# Mutating a minibinder against a nucleoside deaminase

The target is a nucleoside deaminase from Alcaligenaceae: MTADDRYIRAAIDLAYKNVDAGGRPFGSVVVRNGQIVSEAANESHLCGDPTAHAEFLAVKRAGIALGTRDLSDCVVYASGQPCPFCMATMSLYGIRKTFYGYTREEWRKVTVPLDYAPVDAQVLSPGDDAPLYAYWKQQQDAG

The starting binder: NIDDDDFDDVLEELKREMEEMFENGASLDSVLVFIVKQIDKYDLNSDQIMRLMRVFKPLAYEYMDPDEVEYFFDWIYGQ

All structures and outcomes here come from computational predictions of the interface, not from measurements.

1. I49L ranks far worse than the parent (the best design so far, here the starting binder). Ile49, on binder helix 3, rests against the target's Thr51, and with leucine the binder has no reliable predicted placement. Both side chains are hydrophobic and equal in size, so branching may matter, but the contacts don't explain so large a drop.

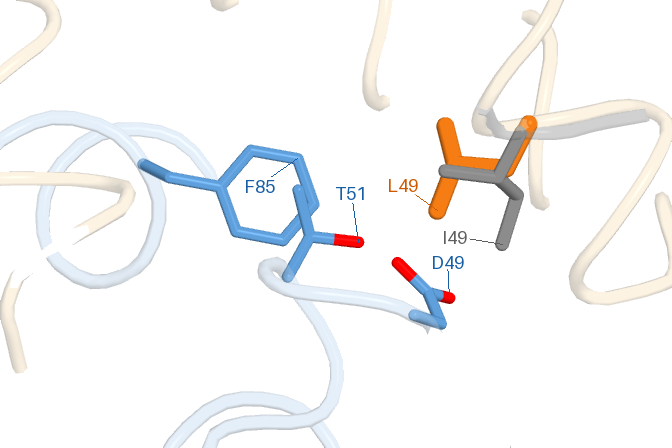
I49L overlaid on the parent's pose, with the old side chain gray, the new one orange, and target Asp49, Thr51 and Phe85 blue. Only one of the repeated predictions is pictured each time, with dashes for its possible hydrogen bonds; a bond that most other predictions lack is treated as absent in the text.

2. F72D+Q79E scores far below the parent. On binder helix 4, Phe72 touches target Pro84, while the terminal Gln79 lies against target Phe26 and hydrogen bonds to Arg24, Asn42 and Gln81. The variant gives no trustworthy complex. Partly burying either new negative charge could be costly.

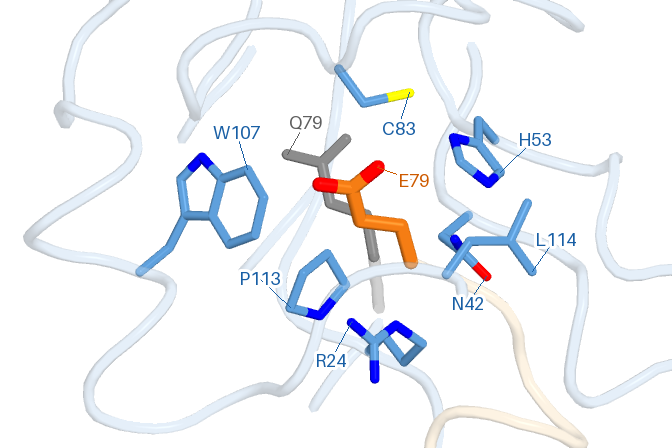
Q79E among target Arg24, Asn42, His53 and Trp107.

3. L32Q+M53L is predicted to diminish binding sharply. The parent's Leu32, on helix 2, covers target Pro84, Phe85 and Ala88, and its Met53, on helix 3, meets target Thr51. No dependable new contacts emerge. Polar glutamine seems a poor match for that nonpolar patch, though the shorter side chain at 53 may also contribute.

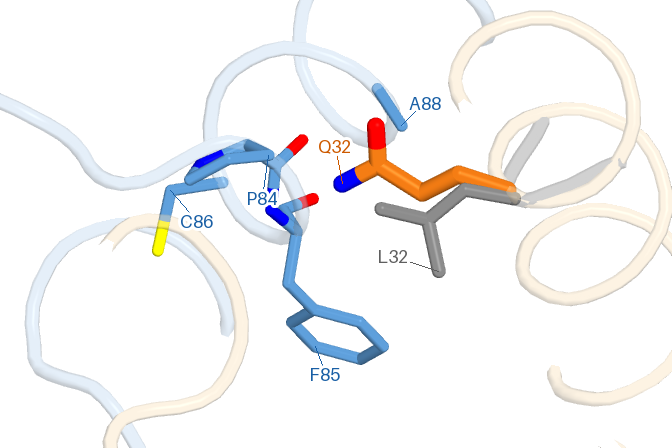
L32Q on the parent's pose, beside target Pro84, Phe85 and Ala88.

4. With I39W, the design ranks much worse. Ile39 on binder helix 2 sits against target Phe56 and Phe85, and replacing it leaves the binder's position uncertain. Tryptophan is also hydrophobic, so the likely trouble is fitting its large double ring.

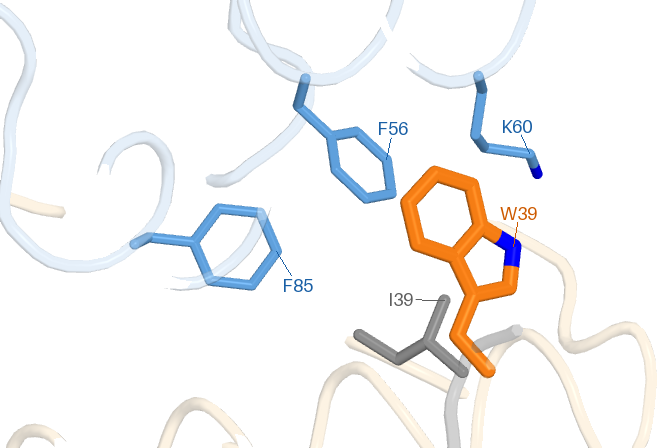
I39W on the parent's pose, near target Phe56, Lys60 and Phe85.

5. L32E falls far below the parent. Leucine's packing on target Pro84, Phe85 and Ala88 gives way to a complex too uncertain to read. This mutation isolates binder position 32 and suggests that the patch cannot compensate a charged group for the water it loses.

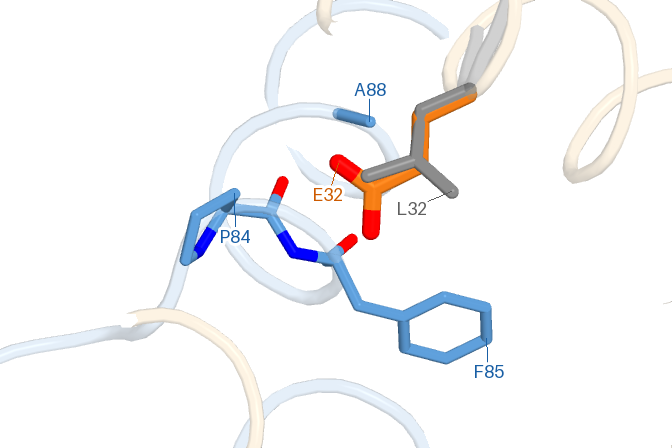
L32E on the parent's pose, facing target Pro84, Phe85 and Ala88.

6. V33T+V36T+S46P+Y71F ranks far worse. In the parent, Val33 and Val36 on helix 2 together cover target Phe85, Ala88, Thr89 and Leu92. Binder Ser46 hydrogen bonds to target Asp49, and binder Tyr71 leans on target Arg104. The variant has no convincing placement. The threonines add polarity to a hydrophobic face and proline removes serine's hydroxyl, but no single mutation can be blamed.

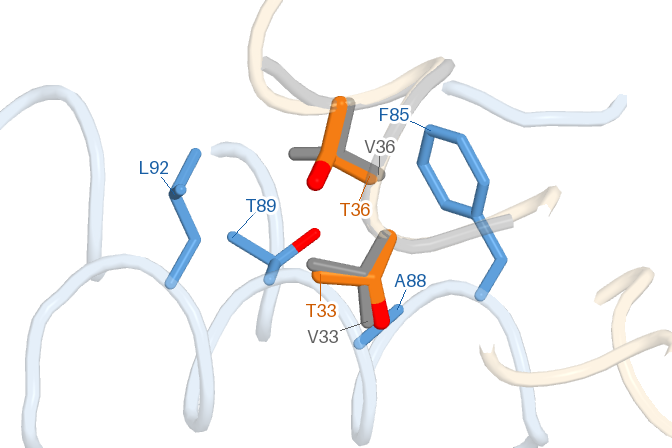
V36T+V33T on the parent's pose, with target Phe85, Ala88, Thr89 and Leu92.

7. For I39N+W75K, predicted binding drops steeply. Trp75 on binder helix 4 spreads across target Gln81, Pro82, Cys83, Pro84 and Arg104, while binder Ile39 meets the target's Phe56 and Phe85. The new complex is unresolved. Both mutations give up hydrophobic surface, and the lysine might also be repelled by Arg104.

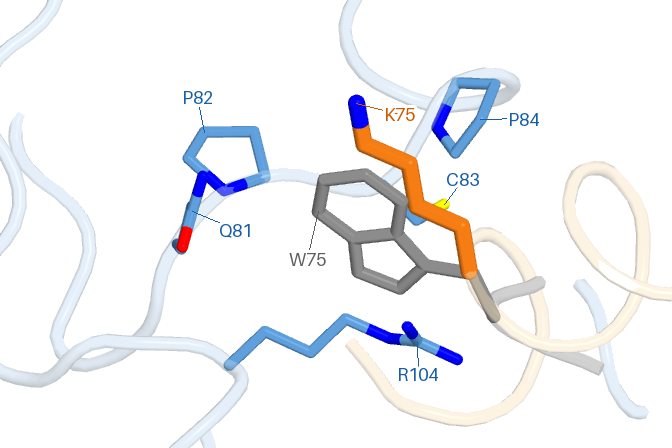
W75K on the parent's pose, against target Gln81 through Pro84 and Arg104.

8. F72L+W75V+Y77W+Q79D scores far below the parent. These binder positions, on helix 4 and the tail, normally reach target Gln81 through Pro84, along with Pro50, Arg24 and other neighbours. No reliable arrangement replaces those contacts. Valine probably cannot cover the surface that tryptophan does, though the effects are inseparable here.

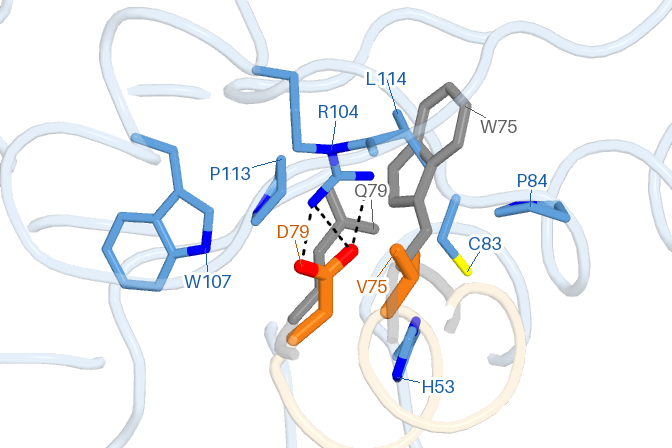
Q79D+W75V near target His53, Cys83, Pro84, Arg104 and Trp107.

9. I49R+I76V ranks better and becomes the parent. Where binder Ile49 only touches target Thr51, Arg49 also hydrogen bonds to it, forms a salt bridge with target Asp49 and lies against Phe56. Arginine's long stem and charged tip appear to suit this mixed surface. On helix 4, binder Val76 keeps the backbone hydrogen bond to target His53 and the packing on Cys83 and Phe85, but loses Pro84. Elsewhere, binder Val36 gains target Ala88, while binder Leu32 slips off Phe85 and Ala88. This design alone cannot apportion the gain.

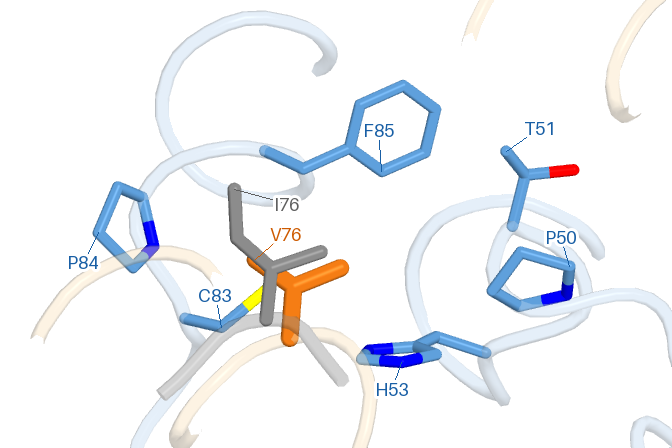
I76V surrounded by target His53, Cys83, Pro84 and Phe85.

10. L32I is predicted to boost binding and is carried forward. In the parent, Leu32 reaches only target Pro84, whereas Ile32 meets Phe85 instead. Unlike glutamine or glutamate, isoleucine keeps this position nonpolar, and its branching may fit the aromatic ring better.

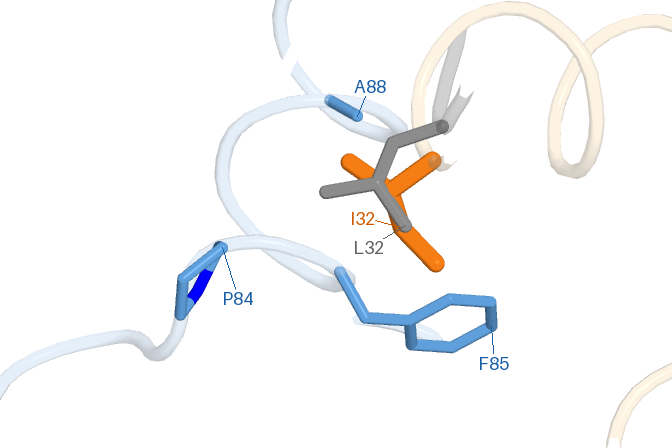
L32I next to target Pro84, Phe85 and Ala88.

11. V33L+I35V+M50V+Y71E scores above the parent, and all four mutations are kept. Binder Leu33 settles against target Ala88, which valine only grazes. Binder Glu71 trades tyrosine's packing and hydrogen bonds with target Arg104 for a salt bridge, while binder Asp74 loses its own bridge to that arginine. Binder Val50 retains target Asp49 but gives up Pro50, and binder Val76 loses target Cys83. Position 35 has no consistent target contact either way. Closer packing at 33 and charge pairing at 71 are plausible contributors, but neither is isolated.

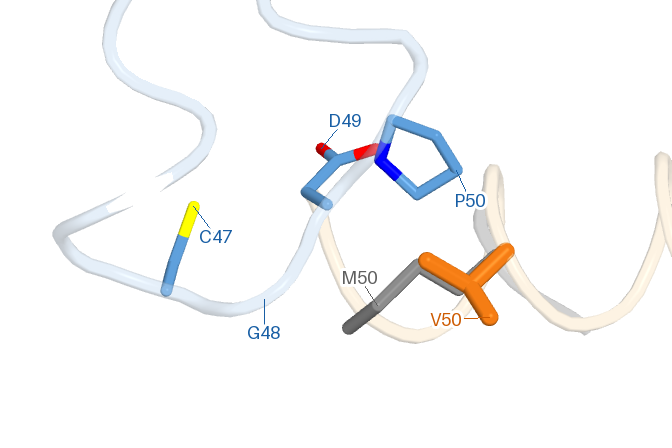
M50V beside target Cys47, Gly48, Asp49 and Pro50.

12. E17D+V76I ranks about level with the parent and is not adopted. Position 17, on binder helix 1, makes no lasting contact with the target. Restoring binder Ile76 exchanges target Pro84 for Cys83 while keeping Phe85 and the backbone bond to His53. Either side chain seems acceptable, which points to Arg49 as the likelier source of the gain in design 9.

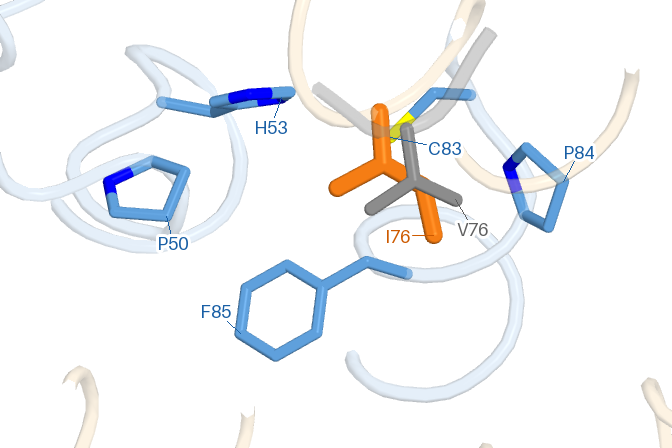
V76I with target His53, Cys83, Pro84 and Phe85.

13. K37M+I39Q+D40E+R49W is expected to diminish binding greatly. On the parent's helix 2, Lys37 touches target Leu92, Ile39 meets target Phe56 and Phe85, and Asp40 forms a salt bridge with target Arg69 and a hydrogen bond with Tyr93. The variant cannot be placed with confidence. Tryptophan cannot reproduce arginine's bridge to target Asp49, and glutamine makes position 39 polar, so several causes are possible.

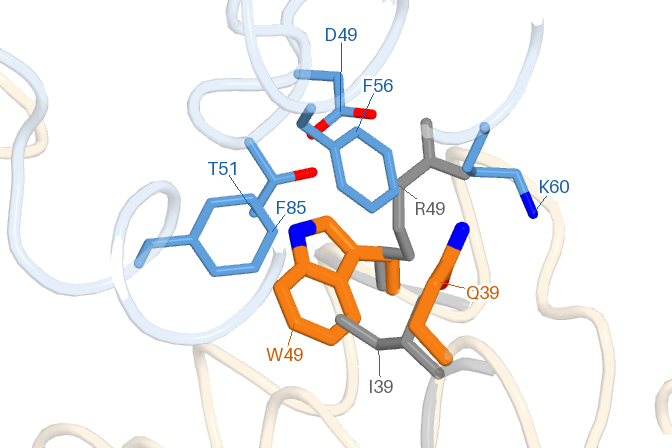
R49W+I39Q on the parent's pose, near target Asp49, Thr51, Phe56 and Phe85.

14. K37P+M53K ranks much worse. Binder Lys37 and Met53 ordinarily rest on target Leu92 and Thr51, respectively, and their replacements yield no credible complex. Proline may disrupt helix 2, since it cannot donate a backbone hydrogen bond, and Lys53 may bury a charge.

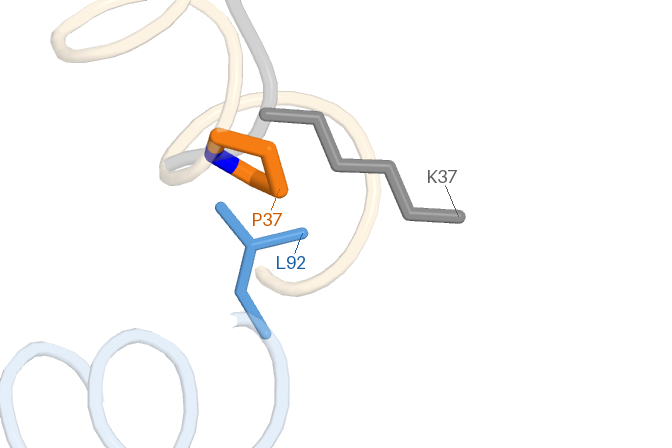
K37P on the parent's pose, opposite target Leu92.

15. D40Y+V50L+Y77W+Q79D scores far below the parent. Binder Tyr40 hydrogen bonds to target Arg69 but lacks aspartate's salt bridge and its bond to Tyr93. Binder position 50 shifts from target Asp49 to Pro50. At the tail, Asp79 gains a salt bridge with target Arg24, yet the backbone hydrogen bonds from binder residues 77 to 79 to target Arg24, Asn42 and Trp107 all disappear. The new charge pair apparently cannot offset the combined losses.

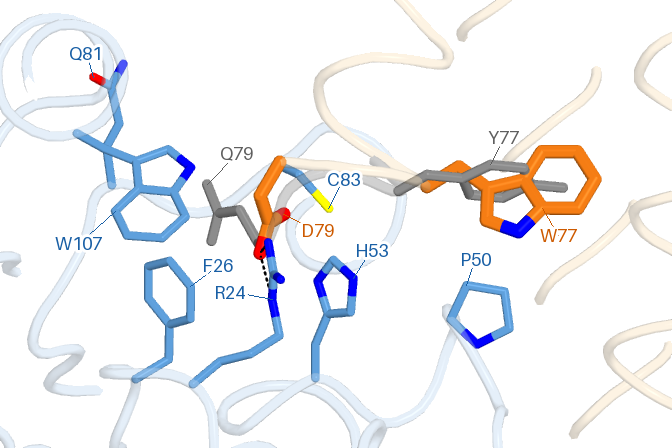
Q79D+Y77W among target Arg24, Phe26, Pro50 and Trp107.

16. Q79M leaves the ranking essentially unchanged, so the parent stays. Binder Met79 preserves the backbone bonds to target Arg24 and Asn42 and the contact with Phe26. It exchanges glutamine's hydrogen bond to the backbone of target Gln81 for packing on His53 and Cys83, which looks like an even trade.

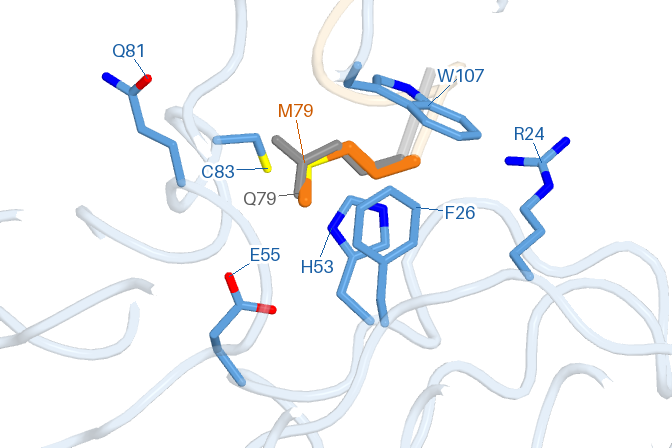
Q79M near target Arg24, Phe26, His53, Gln81 and Cys83.

17. With R49Y, the design ranks far worse. Binder Tyr49 lies against target Pro50, Thr51 and Phe85, but lacks arginine's salt bridge to Asp49 and hydrogen bond to Thr51. Helix 2 also changes: binder Ile39 leaves target Phe56, and binder Asp40 loses its packing on target Arg69 and its bond to Tyr93. Since uncharged isoleucine is workable at 49, the ring's shape may matter alongside the missing charge.

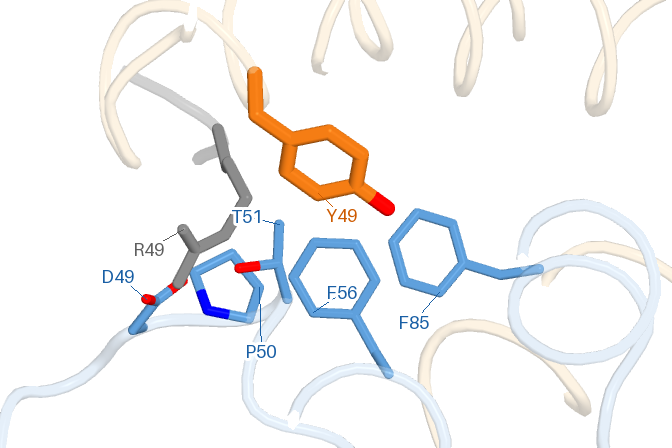
R49Y with target Asp49, Pro50, Thr51, Phe56 and Phe85.

The best overall is design 11, which carries L32I+V33L+I35V+I49R+M50V+Y71E+I76V. It ranks far better than the start, and its interface is predicted with confidence.

Its sequence: NIDDDDFDDVLEELKREMEEMFENGASLDSVILFVVKQIDKYDLNSDQRVRLMRVFKPLAYEYMDPDEVEEFFDWVYGQ

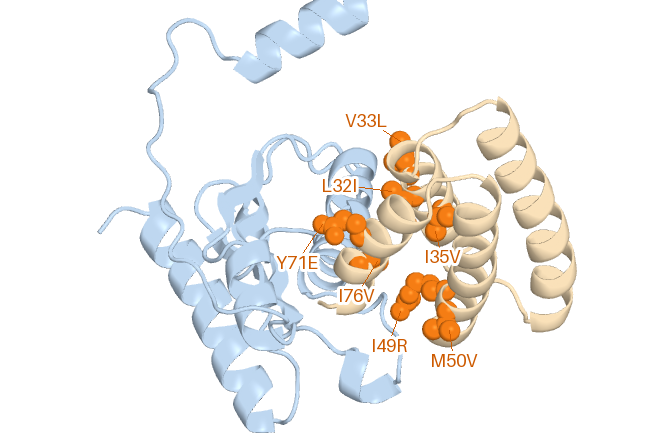
The final complex, with the target pale blue, the binder pale orange, and side chains that differ from the start as orange spheres.

The predictions favor a binder that covers the target's Phe56, Phe85, Ala88 and Leu92 with aliphatic side chains from helix 2: Ile32, Leu33, Val36 and Ile39. On helix 4, the best design keeps aromatic Phe72 and Trp75 over target Pro84, and either valine or isoleucine serves at 76.

Around this core they favor complementary charges, most clearly binder Arg49 against target Asp49, supported by binder Asp40, Asp43 and Glu71 against target Arg69, Lys60 and Arg104, respectively. They also favor a tail whose backbone bonds to target Arg24, Asn42 and Trp107, with neutral glutamine or methionine at 79.

Single mutations argue against glutamate at 32, tryptophan at 39, and leucine or tyrosine at 49. Combined mutations warn, less directly, against polar residues on the hydrophobic face, prolines in the contacting helices, replacing Asp40, Met53 or Trp75, and an acidic side chain at 79.